The target is a ferredoxin from Candidatus Melainabacteria. The binding site combines helical surface with loop segments, including both ends of the chain.

Target sequence: MPKILNLKQVWRDCIESCSDCHNVCVETAAYSLQQGGELSDAKHIAILYDCIDICQASINSMSRGSELANKICATCGNICEICANHCDMFDDSKVKDCARVCRECAAQCREMAAVSV

The binder is a nanobody, with binding loops CDR1, CDR2 and CDR3.

Starting sequence: QVQLVETGGGSVQAGDSLTLSCAASERISGVVVLGWYRQVPGKEREPVAALRIFVGKTNYADSVEGRFTISRDNAKNTMYLRMSSLKPEDTAVYYCAAFTLIAVGGFYIYWGQGTQVTVSS

In silico complex, binder last:
Amino acid sequence: MPKILNLKQVWRDCIESCSDCHNVCVETAAYSLQQGGELSDAKHIAILYDCIDICQASINSMSRGSELANKICATCGNICEICANHCDMFDDSKVKDCARVCRECAAQCREMAAVSV
Amino acid sequence: QVQLVETGGGSVQAGDSLTLSCAASERISGVVVLGWYRQVPGKEREPVAALRIFVGKTNYADSVEGRFTISRDNAKNTMYLRMSSLKPEDTAVYYCAAFTLIAVGGFYIYWGQGTQVTVSS
Repeated sequence: MPKILNLKQVWRDCIESCSDCHNVCVETAAYSLQQGGELSDAKHIAILYDCIDICQASINSMSRGSELANKICATCGNICEICANHCDMFDDSKVKDCARVCRECAAQCREMAAVSV
Repeated sequence: QVQLVETGGGSVQAGDSLTLSCAASERISGVVVLGWYRQVPGKEREPVAALRIFVGKTNYADSVEGRFTISRDNAKNTMYLRMSSLKPEDTAVYYCAAFTLIAVGGFYIYWGQGTQVTVSS
């Protein structure tokens, strides 16, 4: 494939984005519990854990070359969007950065979810 | 079945601008990348521009960067290549392409029929 369009990189970009999102959500959950107050809200923490879990599942599926990776990534995109929107409700710079990372992951996952069967 | 049709080609002078359009005969499901390619007789078809639809990233060949712009009109199922500061070296048949991601690492490519662009000195 031509250098300006590396189609294998599309696949690798999604794996990398899910990995970044996974790690940032783990860090954000730990940070949020350390800060306490509104950041220790059970719903906030639960949503971060859901994002962690689906990002890991997406990485695993894509890395194996699973025929079902597009379906798992579709769910990942939805959950990452919910997570990003929820994170934006907090006036905290680290949590806002988590929202940004989750939105990038959602875009990559939606691209992966658009795969023709 | 699905047809991509390029329009807007023609003959222009060096320094002129020209906009190519590419319309699909029907919506193509699964498209993740839109692209423009060009071919000079006796040479291989070469990439010119690409747009990753979902992430919004664009890429250009070095020879056209800063002069050409790829864009898309979601509502009209149409993509464009705006070409400015045209040079005789840009003379070629231009093809539009739509890339569907069909599996892990696999692509199916819809090609247009091509439109001639001729840039005179």

Residues are numbered sequentially along each chain, without an antibody numbering scheme. All structures and binding changes here are computational predictions, not observations. Each candidate is built from and compared with the parent sequence, the best design so far. Replacements are always in the binder.

## Candidate 1: V33I/F54Y/A103R

V33 rests against target L5, F54 covers target R110, E111 and A114, and A103 grazes target V115. The variant shows improved predicted binding and becomes the parent sequence.

I33 and Y54 keep the same partners, while R103 brushes target W11. Slightly larger side chains may fill the interface better, though the contacts show no clear gain.

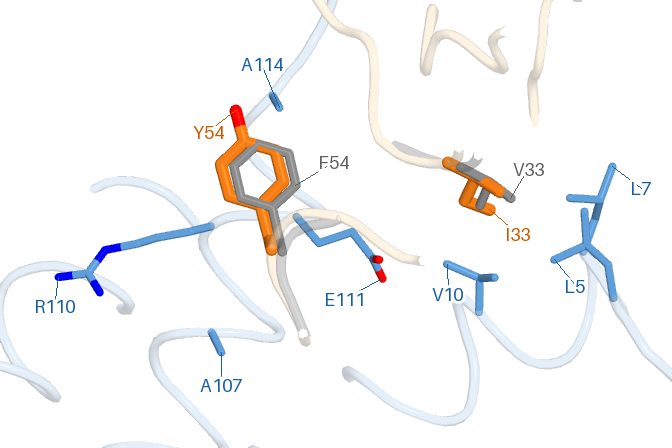
F54Y and V33I near target L5, R110, E111 and A114, with old side chains gray, new ones orange and target residues blue. Here and below, any dashes link polar atoms that lie close in one sampled model; the description keeps to bonds found in a majority of the models.

## Candidate 2: V32I/F99V

V32 in CDR1 touches target E111, and F99 in CDR3 touches target L5. Predicted affinity rises above the parent's, so both replacements stay.

I32 still meets E111, V99 only skims target L7, and binder L101 gains contact with target A114. Removing the ring may let CDR3 settle differently.

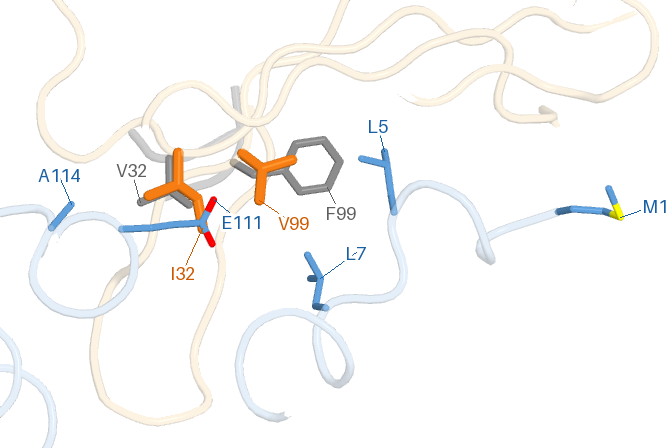
V32I and F99V beside target L5, L7, E111 and A114.

## Candidate 3: K57R/L101R

K57 in CDR2 has no lasting partner. L101 lies against target M112 and A114, its backbone hydrogen-bonded to that of target S116. The modelled variant looks like a better binder and is carried forward.

R101 keeps the S116 bond, touches target M112 and V115, and adds a hydrogen bond to the M112 backbone. R57 just reaches target D13 and Q108. Arginine plausibly suits position 101 because its stem packs while its tip donates hydrogen bonds.

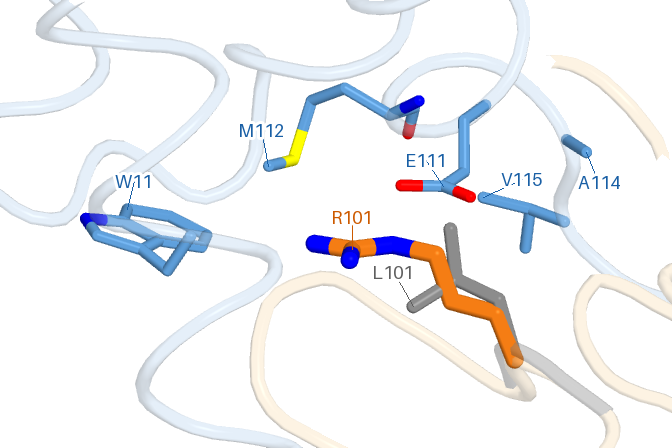
L101R among target W11, E111, M112, A114 and V115.

## Candidate 4: S29P/I102L

S29 in CDR1 hydrogen-bonds to target S116 and the V117 backbone, while I102 in CDR3 grazes target V115 and S116. Carrying these replacements, the binder is expected to attach less firmly, and the parent stands.

L102 keeps the light contacts, but proline cannot donate serine's hydrogen bonds. Either replacement could be responsible.

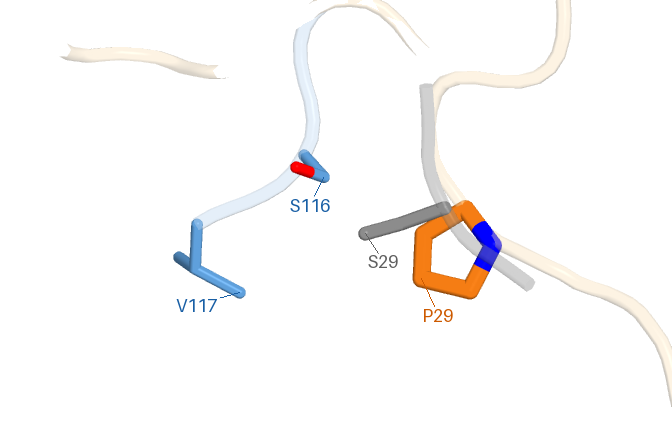
S29P beside target S116 and V117.

## Candidate 5: I32L/Y54R/V55I

I32 meets target E111. In CDR2, Y54 covers target R110, E111 and A114, and V55 touches target A107 and Q108. This combination seems to hurt predicted binding badly and is dropped.

No reliable pose emerges. An arginine near target R110 might be repelled, but that is conjecture.

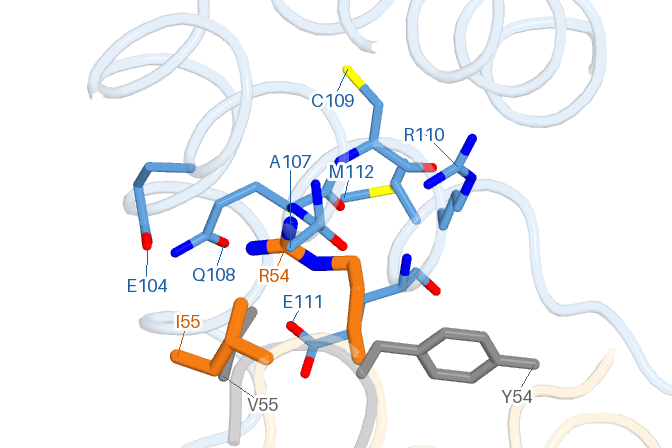
Y54R and V55I laid onto the parent's pose, near target A107, Q108, R110 and E111.

## Candidate 6: I102L/Y108L

I102 lightly touches target V115 and S116, while binder Y108 has no stable contact. The variant shows greatly reduced predicted binding and is set aside.

Neither leucine engages the target, and binder S29 loses its bond to target V117. The replacements may disturb the shape of CDR3 and its neighbours.

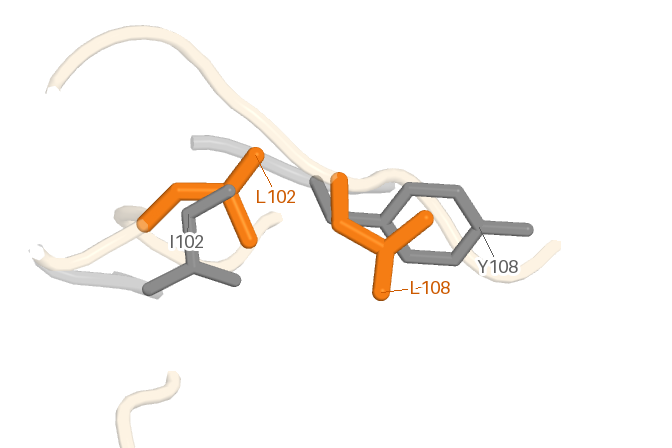
I102L and Y108L, with the old binder laid onto the new pose.

## Candidate 7: S29P/G106E

S29 hydrogen-bonds to target S116 and V117, and G106 in CDR3 has no regular partner. Computed affinity climbs above the parent's, making this the new parent sequence.

P29 rests on S116, and binder R101 gains a hydrogen bond to the backbone of target A114. E106 makes no lasting contact, so any contribution may be indirect. Proline is evidently tolerated here, which shifts suspicion in candidate 4 toward I102L.

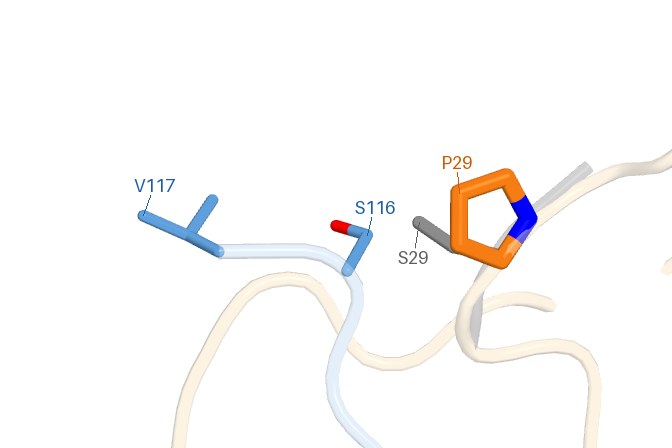
S29P next to target S116 and V117.

## Candidate 8: Y54F/R101L

Both replacements restore starting residues. Y54 covers target R110, E111 and A114, while R101 hydrogen-bonds to the target backbone at E111, M112 and A114. In the model this looks like a far worse binder, so the parent stays.

F54 keeps tyrosine's partners, but leucine cannot make arginine's side-chain hydrogen bonds. That is the likelier cause, since backbone carbonyls at a helix end welcome a positively charged donor.

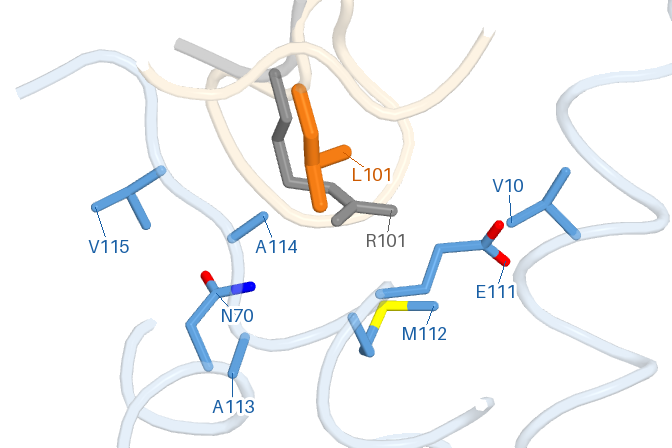
R101L near target E111, M112, A114 and V115.

## Candidate 9: V104S/F107W

In CDR3, V104 nestles against target W11, E67 and N70, and F107 against target L7. With this pair, the binder is predicted to attach far less firmly, and neither is kept.

The pose shifts, S104 disengages and W107 meets target M1. Serine may be too small and polar for its patch, or tryptophan too bulky.

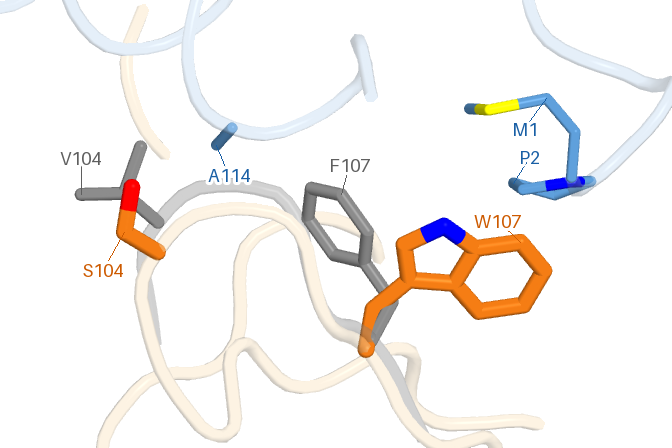
V104S and F107W with target M1, P2 and A114, the old binder laid onto the new pose.

## Candidate 10: Y54L/R101L/I102L

Y54 spans target R110, E111 and A114, R101 bonds to the end of that helix, and I102 now pairs backbone to backbone with target V117. The set appears to damage computed binding severely and is discarded.

In a shifted pose, L54 touches only E111, L101 only A114, and L102 nothing consistently. The lost hydrogen bonds to the target backbone probably matter.

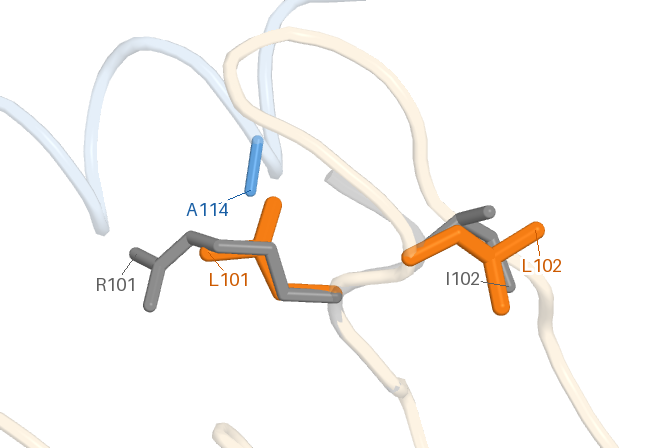
R101L and I102L with target A114, the old binder laid onto the new pose.

## Candidate 11: R101Y/I102F

R101 bonds to the backbone of target E111, M112 and A114, and I102 to that of target V117. The variant shows much weaker predicted binding, leaving the parent in place.

Y101 lies against M112 and A114, and F102 against target S116, but those bonds are gone. Aromatic packing seems a poor substitute.

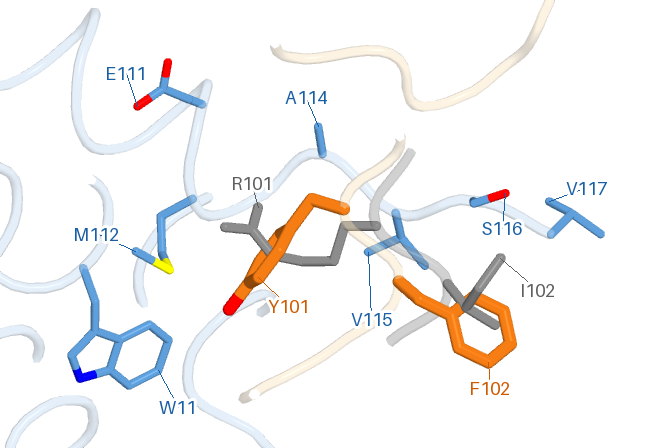
R101Y and I102F near target M112, A114, S116 and V117.

## Candidate 12: P29Y/R52T

P29 rests on target S116. R52 in CDR2 forms salt bridges with target D13 and E111, hydrogen-bonds to target Q108 and touches target V10. Predicted affinity sinks far below the parent's, and the pair is dropped.

The binder shifts and Y29 finds no partner. T52 touches target L5 and hydrogen-bonds to E111, but a short, neutral side chain cannot form the salt bridges, a likely cost.

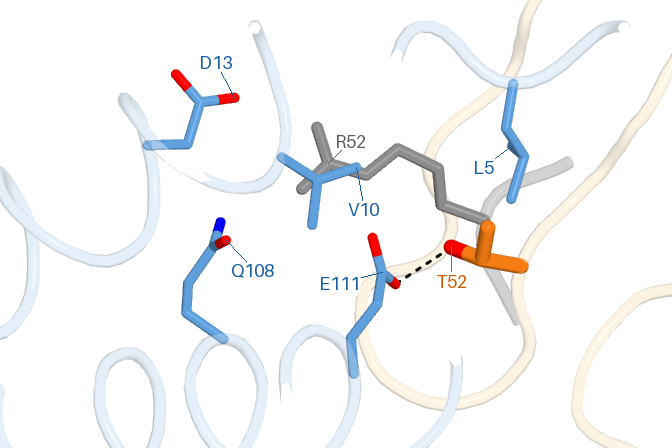
R52T among target L5, V10, D13, Q108 and E111.

## Candidate 13: I102M/V104Y

I102 shares a backbone hydrogen bond with target V117, and V104 contacts target W11, E67 and N70. The modelled variant looks like a much poorer binder and is not adopted.

M102 touches target S116 instead, Y104 retains only E67, and binder R101 loses its bonds to target E111 and A114. The new shapes may push CDR3 out of position.

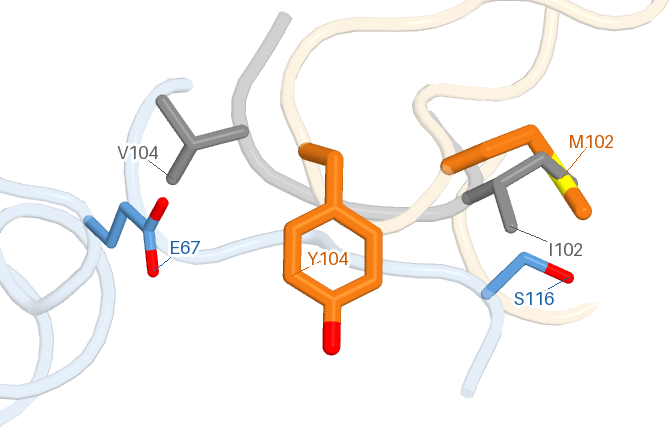
V104Y and I102M with target E67 and S116, the old binder laid onto the new pose.

## Candidate 14: N59V/F107I

N59 in CDR2 lies against target I4, and F107 against target L7. Carrying both replacements, the binder is expected to hold far less firmly, so the parent remains.

There is no dependable pose to explain why, though both positions face the target's N-terminal stretch.

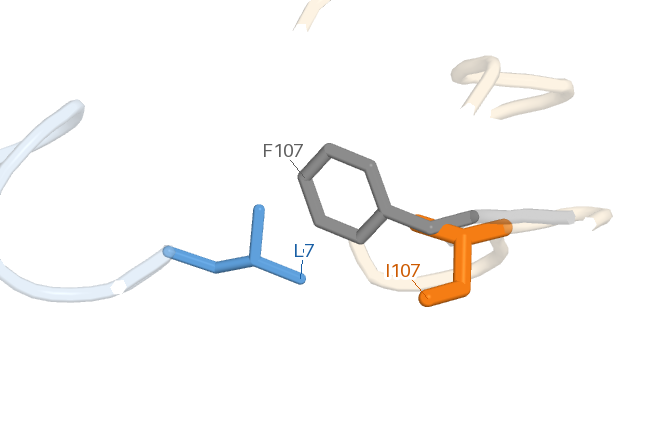
F107I laid onto the parent's pose beside target L7.

## Candidate 15: G30V/I102L

G30 in CDR1 skims target A114, V115 and S116, and I102 bonds to the backbone of target V117. The pair seems very harmful to predicted binding and is rejected.

The pose is uncertain. Valine may crowd the target's tail, and I102L again accompanies a loss.

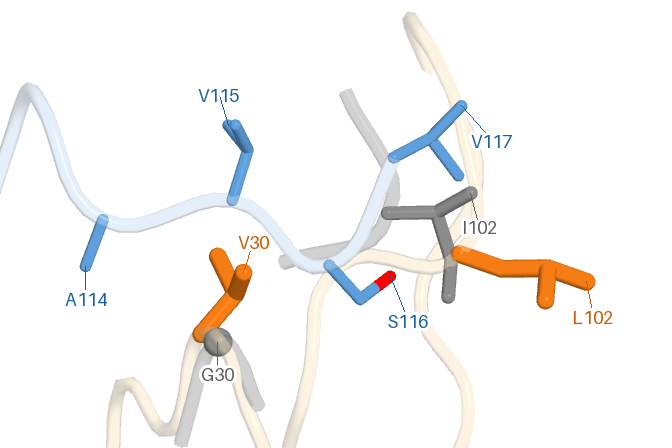
I102L and G30V laid onto the parent's pose, along target A114 to V117.

## Candidate 16: Y54T/R103Y

Y54 lies across target R110, E111 and A114, while R103 grazes target V115. The variant shows sharply reduced computed binding and goes no further.

The model cannot place it confidently. Threonine may be too small to cover the helix as a ring does.

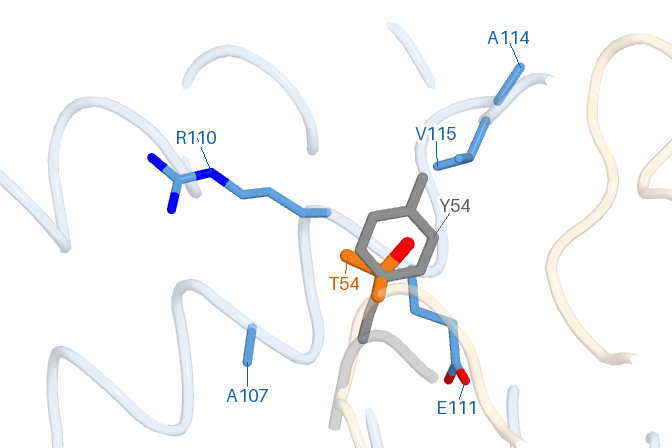
Y54T near target A107, R110, E111 and A114.

## Candidate 17: R103K/F107D

R103 brushes target V115, and F107 leans on target L7. Modelled affinity falls far below that of the parent, which is retained.

Both new residues keep those partners, though binder R101 loses its bond to target A114. Lysine preserves the charge, so the likelier problem is a charged aspartate against hydrophobic L7.

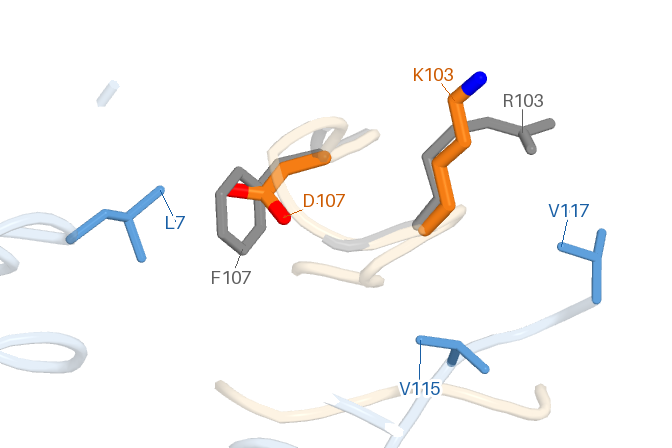
F107D and R103K with target L7, V115 and V117.

## Candidate 18: R52V/V99Y/F107I

R52 bridges target D13 and E111, V99 touches target L5, and F107 meets target L7. By prediction this looks like a far weaker binder, and the parent is unchanged.

No trustworthy pose is available. Valine cannot form salt bridges, but the other replacements may contribute too.

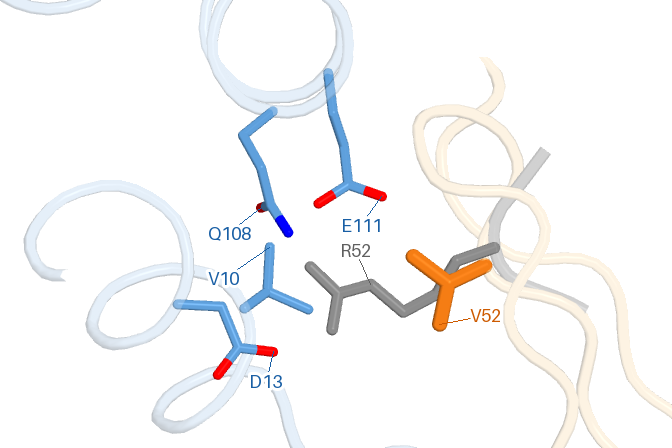
R52V laid onto the parent's pose among target V10, D13, Q108 and E111.

## What the predictions favor

The best design is candidate 7, which carries S29P/V32I/V33I/F54Y/K57R/F99V/L101R/A103R/G106E and is predicted to bind far better than the start.

Final sequence: QVQLVETGGGSVQAGDSLTLSCAASERIPGVIILGWYRQVPGKEREPVAALRIYVGRTNYADSVEGRFTISRDNAKNTMYLRMSSLKPEDTAVYYCAAVTRIRVGEFYIYWGQGTQVTVSS

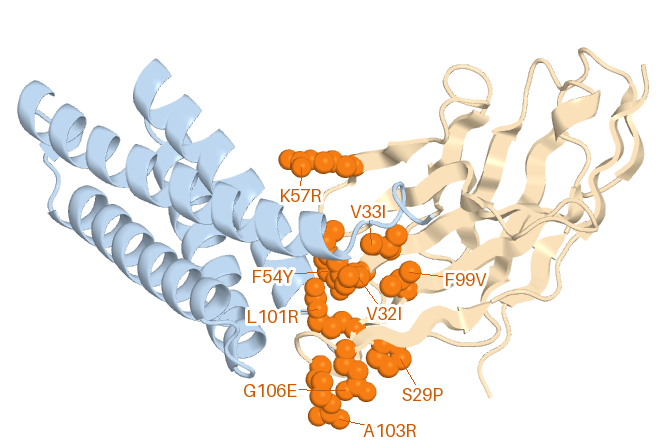
The final complex, with the target pale blue, the binder pale orange and side chains that differ from the start as orange spheres.

Because replacements always come in groups, preferences at single positions are inferences. The predictions favor arginine at binder position 101, bonding to the backbone where the target's last helix ends, and at 52, between target D13 and E111. Binder R57 adds salt bridges to target D13 and E104.

Around these polar anchors, they favor fitted packing: an aromatic ring at binder position 54 across that helix, isoleucine at 32 against target E111, and valine at 104 by target W11. Binder I33 and V99 cover target L5, and F107 covers target L7. Along the target's tail, isoleucine is preferred at 102, where its backbone pairs with target V117.

The changes to avoid are those that accompany predicted losses: removing the arginine at 52 or 101, giving up the ring at 54, or replacing I102, V104 or F107, even with another hydrophobic residue.